Q: Which surface of the target, a metal-sulfur cluster assembly factor from Actinomycetota, does this nanobody have to cover?

The target is: MSDEQNSAPEAASQNQSAPTPDPAPAPPESHSEKATEEDVYEALEEVIDPELGLDFVSLGLVYDVVIENEEVFVTFTLTTPACPIGPQVSEQMREFVGDLPGVSAVHPKMVFDPAWTPEMMTDDAKFALGF

The starting nanobody is: QVQLQESGGGLVQAGGSLRLSCAASGTTFILNSMGWYRQAPGKERELVAGINVGGSLLYADSVKSRFTISRDNAKNTVYLQMNSLKPEDTAVYYCAAIPPGSTVIQYWGQGTQVTVSS

In silico complex, binder last:
């Protein structure tokens, strides 16, 4: 058994980035503890819109993610400009994305152009909300 | 409270058709939005088609025009007619239900395997 021991059923043993398994040595880049865009989007799935009960990624509220020099820039919007949760969302993004390995700073930027529309949601989110 | 059982899966040649059924037991079938999800090996489960309480339809782009979802409230059954099947449609297909007032899928079927051979 390698040092990357699987303690979970097959469904839970998806692509683990770190210690998974040693028998096939990972490429050098995959050994670095640098966050990827995919990691950032997964962290952003922890940011929940309190009115709709769904995460910002599924709702289509995250417009862009850029990683430069270990800093993460997140461009996001709200379902309406009148919504007062912007500062709270910014803080949650700093918390969840900032916990990723190799992230030194998180810079949320709230925008309202283009305006959000329900068509920006994933199919799962549309289904969950009754379309 | 609601139990879902899929049937109709199997092996079919590319270009063929299958009809999946999902029989629901429970007192609130007609009040639920119903859908079909699928999961191929190594992939995340994805929505294929949905039908809400008012009869509006939602399809994933990859199956639009080839698949048709419908429901028969008298039989407490939802169907997925799958035409022009492709090898990439190979997956386990799951029936799903969302009761009124919920934003999360509360009921899943056990799944039925669909395999499309080239």
């Amino acid at each position: 058994m390698s040092d990357e021991q699987n303690s979970a059923p097959e469904a839970a043993s998806q692509n683990q980035s770190a210690p998974t398994p040693d028998p096939a040595p990972a490429p050098p880049e995959s050994h670095s503890e640098k966050a990827t865009e995919e990691d950032v989007y997964e962290a952003l799935e922890e940011v929940i819109d309190p009115e709709l009960g769904l995460d910002f990624v599924s709702l289509g509220l995250v417009y862009d993610v850029v990683i430069e020099n270990e800093e993460v820039f997140v461009t996001f919007t709200l379902t309406t400009p009148a919504c007062p949760i912007g500062p709270q969302v910014s803080e949650q993004m700093r918390e969840f994305v900032g916990d990723l390995p190799g992230v030194s700073a998180v810079h949320p930027k709230m925008v309202f152009d283009p305006a959000w529309t329900p068509e920006m949601m994933t199919d799962d989110a549309k289904f969950a909300l009754g379309f | 409270q609601v139990q879902l059982q899929e049937s109709g899966g199997g092996l079919v040649q590319a270009g063929g058709s299958l009809r999946l059924s999902c029989a629901a037991s429970g007192t609130t079938f007609i009040l639920n939005s119903m859908g079909w999800y699928r999961q191929a090996p190594g992939k995340e489960r994805e929505l294929v088609a949905g039908i809400n309480v008012g009869g509006s339809l939602l399809y994933a782009d990859s199956v639009k025009s080839r698949f048709t979802i419908s429901r028969d409230n008298a039989k407490n059954t939802v169907y997925l007619q799958m035409n022009s099947l492709k090898p990439e449609d190979t997956a386990v297909y799951y029936c799903a239900a969302i009761p009124p007032g919920s934003t999360v899928i509360q009921y899943w079927g056990q799944g039925t395997q669909v395999t499309v051979s080239s």

A: The surface joins the target's loop residues L52, G53 and L54 to a helix bearing D123, D124, K126, F127, A128 and L129, followed by G130 and F131 in the tail. All structures and binding effects here are computed, not measured. Numbering is sequential along each chain, with no antibody scheme. The starting design, our first running best, cannot be placed reliably on the target.

Q: What happens with the nanobody mutations G35D in CDR1, L57Y in CDR2 and T103D in CDR3?

A: Predicted affinity decreases. The step adds negative charge and an aromatic ring, but neither design has trustworthy contacts to explain the drop.

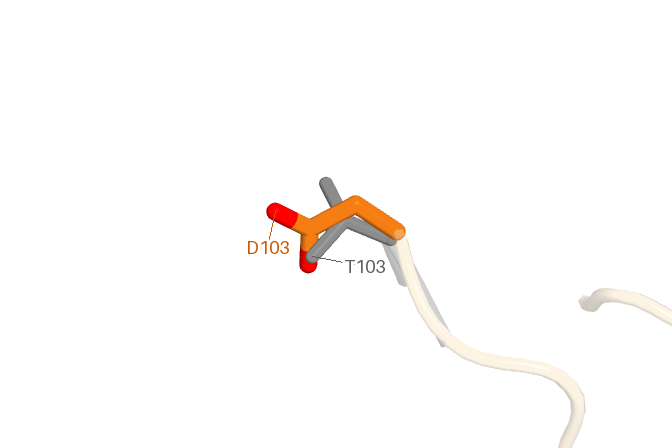
T103D, with the old binder overlaid on the new pose and no target residue in range; close-ups show old side chains gray, new ones orange and target residues blue. The close-ups each come from a single predicted structure, whose polar contacts are dashed; some don't hold up in repeat predictions, and the text doesn't count them.

Q: And G50N, I51V and L58Y, all in CDR2?

A: Computed binding goes down. Positions 50 and 58 become larger and more polar while 51 shrinks, and the binder's placement stays uncertain.

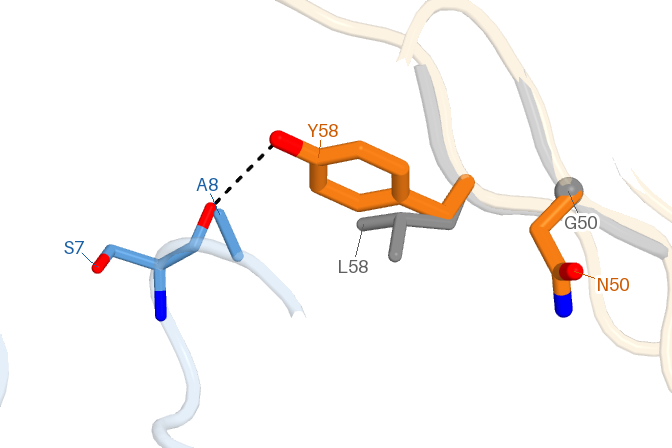
L58Y and G50N with target S7 and A8, the old binder overlaid on the new pose.

Q: What about L57Q, L58H and Y59H?

A: This step is predicted to weaken binding. It makes a stretch of CDR2 more polar, but without a dependable complex the cause is unclear.

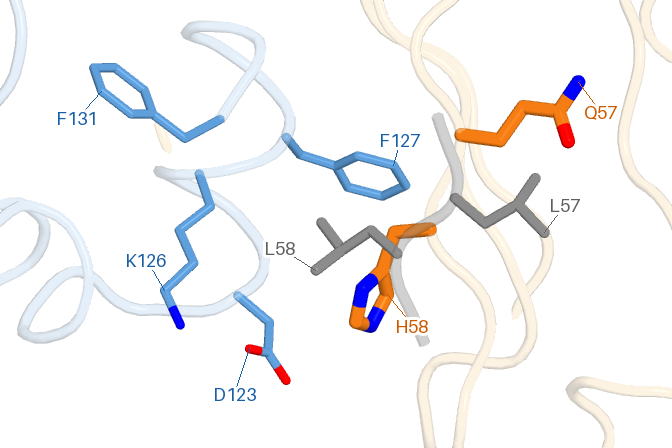
L58H and L57Q with target D123, K126, F127 and F131.

Q: How does S56G in CDR2 fare with T103S and I105D in CDR3?

A: Predicted affinity decreases. Positions 56 and 103 get smaller and 105 turns acidic, with no settled interface to interpret.

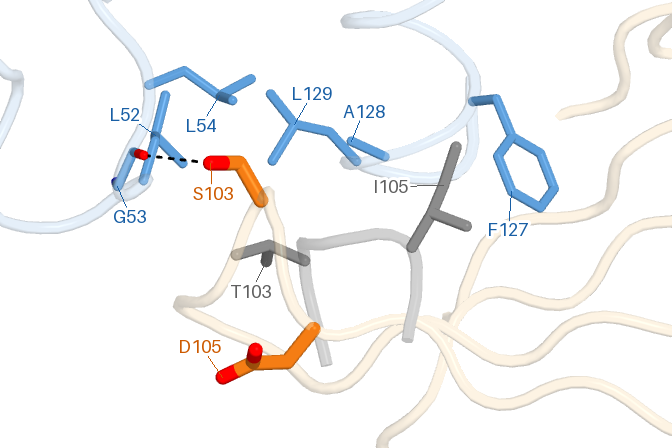
T103S and I105D with target L52 to L54 and F127 to L129.

Q: And S56R, with I98T and T103V in CDR3?

A: They lower computed binding. CDR2 gains a positive charge and CDR3 shifts a hydroxyl from 103 to 98, but the contacts remain unresolved.

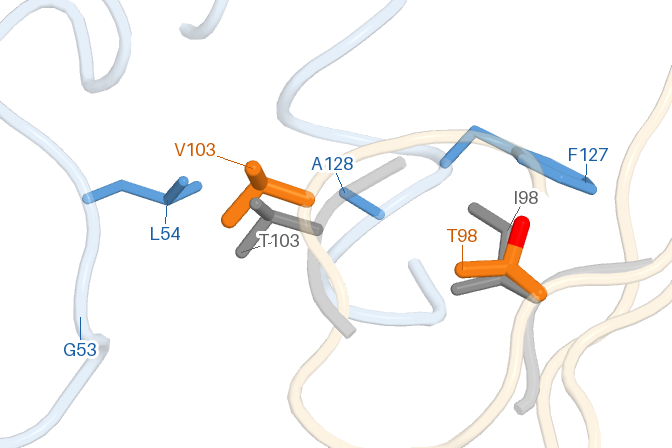
T103V and I98T with target G53, L54, F127 and A128, the old binder overlaid on the new pose.

Q: What do G50V, I98L and I105A do?

A: They are predicted to weaken binding. These nonpolar replacements give no credible placement either, and the starting design remains the running best.

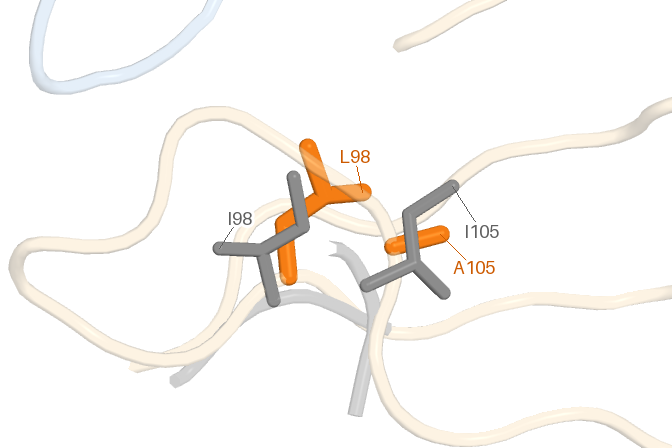
I98L and I105A, the old binder overlaid on the new pose, with no target residue in range.

Q: What about S33Q in CDR1, with S56D and T103I?

A: Predicted affinity increases greatly, and this becomes the running best. The binder now takes a defined position. Its Q33 hydrogen-bonds to the backbone of target F127, D56 rests against target F131, and I103 fits against target G53, L54 and A128. Glutamine reaches farther than serine, and isoleucine plausibly suits that nonpolar patch better than threonine, but the mutations arrive together, so none earns sole credit.

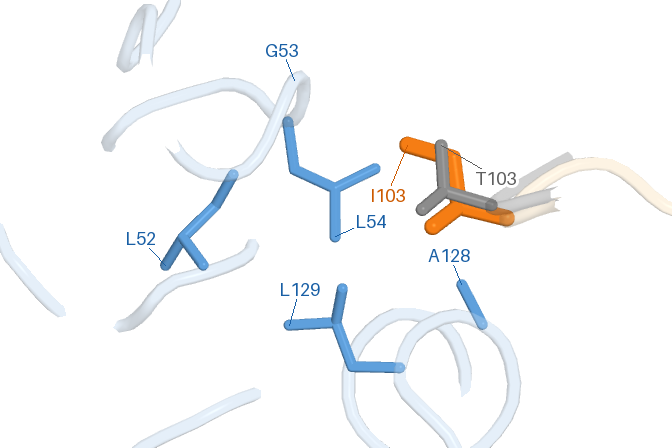
T103I with target L52 to L54, A128 and L129.

Q: From that design, what follows L57T, I98V and I105V?

A: Computed binding goes down. Position 57 still only grazes target F131, and both valines meet target F127 as the isoleucines do. However, binder I103 loses target A128, and binder Q33 gives up its hydrogen bond to F127 while gaining contact with target G130. The shorter side chains may change how the helix is seated.

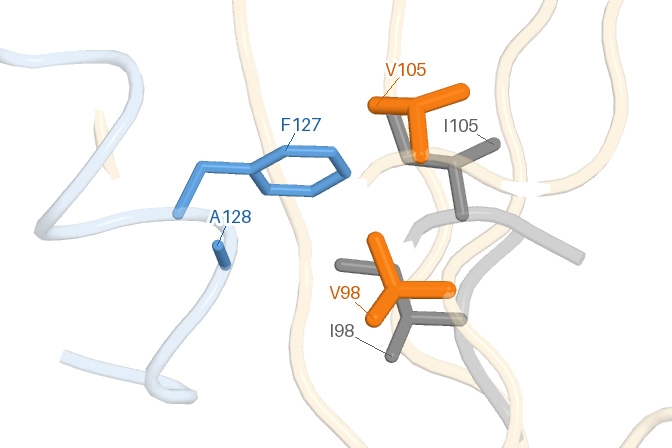
I98V and I105V with target F127 and A128.

Q: And D56T, Y59N and I105V?

A: The combination is predicted to weaken binding. T56 keeps the contact with target F131, and position 59 stays marginal to target D123. V105, though, only skims target F127, where I105 sits snugly, so reduced nonpolar contact is a possible cause.

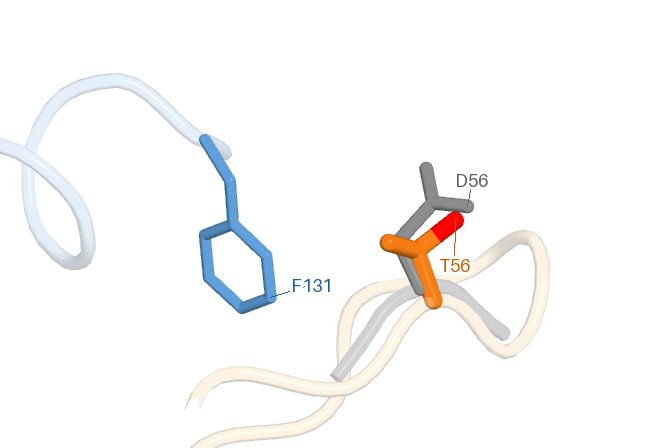
D56T with target F131, the old binder overlaid on the new pose.

Q: How do Y59H, I103Y and I105F compare?

A: Predicted affinity decreases sharply, and the binder loses its defined position. Aromatic rings may be too bulky where I103 meets the target's loop and I105 meets its F127, though no reliable new contacts confirm this.

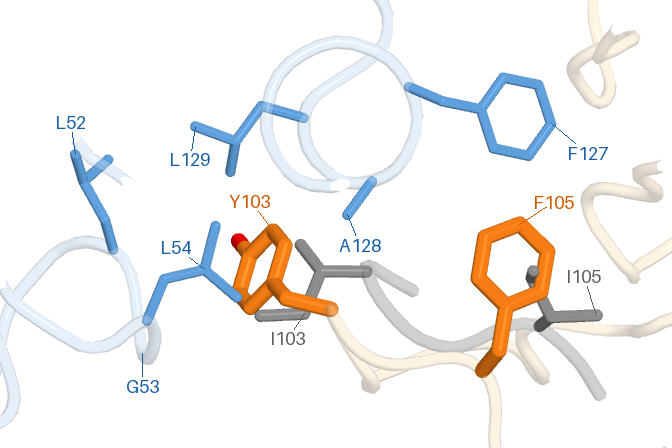
I103Y and I105F with target L52 to L54 and F127 to L129.

Q: What if Y59H comes with I98V and I103N?

A: Computed binding goes down. H59 remains at the fringe of target D123, and V98 still meets target F127. N103 hydrogen-bonds to the backbone of target L52 and touches target L129, replacing isoleucine's contacts with G53, L54 and A128. Binder Q33 again trades its F127 hydrogen bond for contact with target G130. The new interactions apparently fail to repay those lost.

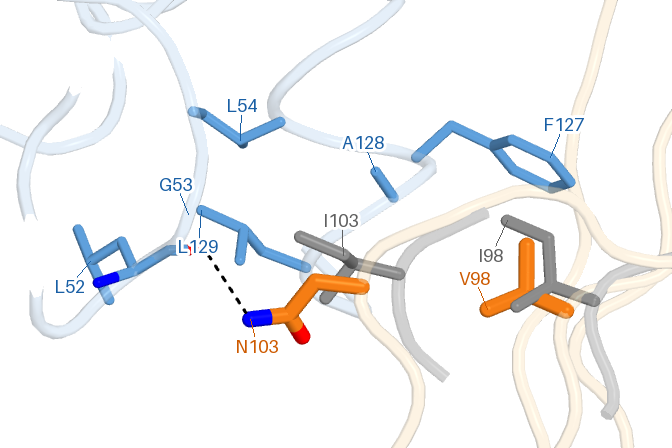
I103N and I98V with target L52 to L54 and F127 to L129.

Q: And N52S in CDR2, with I103Y and I105V?

A: This is predicted to weaken binding greatly. In the running best, binder N52 hydrogen-bonds to the backbone of target G130 and lies against target F131. Serine may be too short for that, and tyrosine may crowd the target's loop, but the variant cannot be placed well enough to tell.

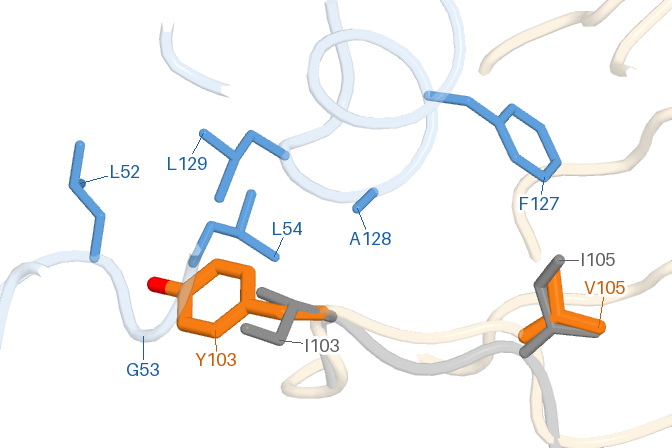
I103Y and I105V overlaid on the earlier design's pose, with target L52 to L54 and F127 to L129.

Q: What comes of L58F, I103L and I105T?

A: Computed binding drops steeply, leaving no dependable complex. In the running best, binder L58 nestles against target K126, F127 and F131. Enlarging it, changing the branching at 103 and putting a hydroxyl at 105 could each disturb the nonpolar fit; their effects cannot be separated.

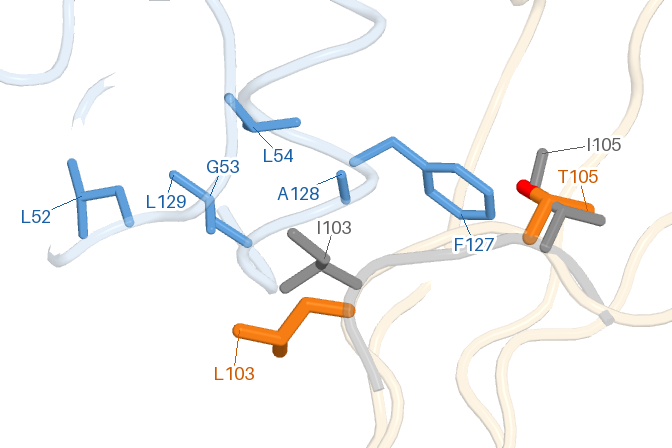
I103L and I105T overlaid on the earlier design's pose, with target L52 to L54 and F127 to L129.

Q: What about F29V and I30S in CDR1, with V53T in CDR2?

A: Predicted affinity increases, making this the running best. None of these positions touches the target consistently, before or after, and binder Q33 even loses its hydrogen bond to target F127. The contacts do not explain the gain.

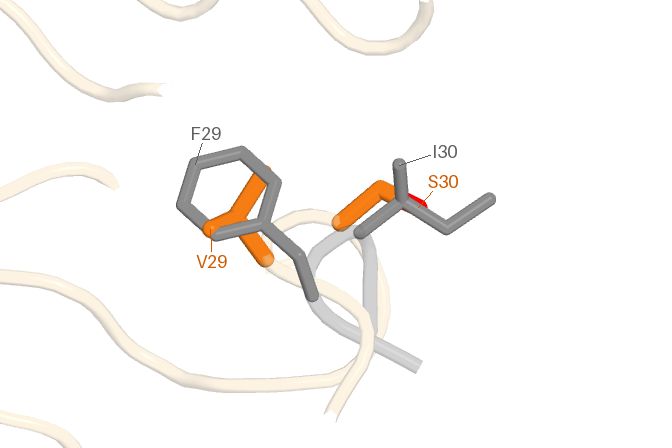
F29V and I30S, with no target residue in range.

Q: From there, what do N32Y, Q33R and I103V do?

A: They are predicted to weaken binding. Position 32 in CDR1 makes no lasting contact either way. Q33 hydrogen-bonds to the backbone of target G130, whereas R33 bonds to that of target A128 and leans on G130. V103 keeps target L54 and A128 but loses G53, perhaps because valine is shorter. Either change could contribute.

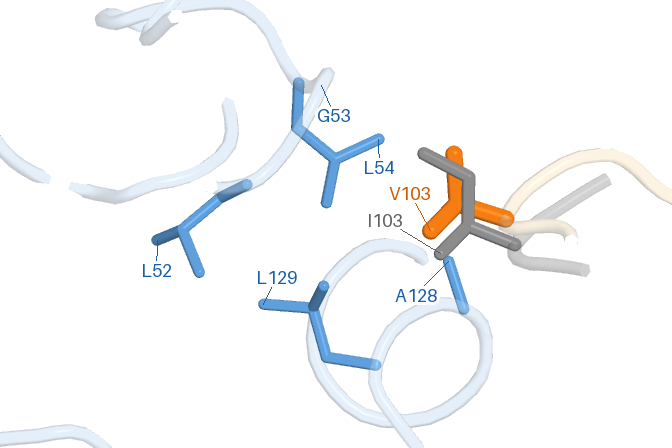
I103V with target L52 to L54, A128 and L129.

Q: Which design is best overall?

A: The one carrying S33Q, S56D and T103I together with F29V, I30S and V53T. Its predicted binding is far stronger than the start's, with moderate confidence in the modelled interface.

Its sequence is: QVQLQESGGGLVQAGGSLRLSCAASGTTVSLNQMGWYRQAPGKERELVAGINTGGDLLYADSVKSRFTISRDNAKNTVYLQMNSLKPEDTAVYYCAAIPPGSIVIQYWGQGTQVTVSS

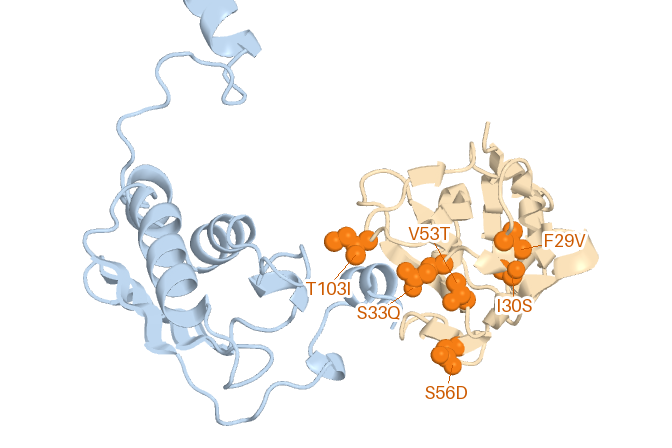
The final complex, with the target pale blue, the binder pale orange and side chains that differ from the start as orange spheres.

Q: What does this target want from a binder?

A: The predictions favor a nonpolar cradle around target F127, formed by binder L58, I98 and I105 with framework Y37 and L47. They also favor isoleucine at 103, spanning target G53, L54 and A128. Polar groups complete the interface: the amides of binder Q33 and N52 hydrogen-bond to the backbone of target G130, Y37 bonds to target D124, and N52 and D56 join L58 against target F131.

They disfavor combinations that shorten the binder's isoleucines at 98, 103 and 105, put aromatic or polar side chains at 103 and 105, or replace its N52 or L58. Because every step changes several residues, each single-position preference remains an inference.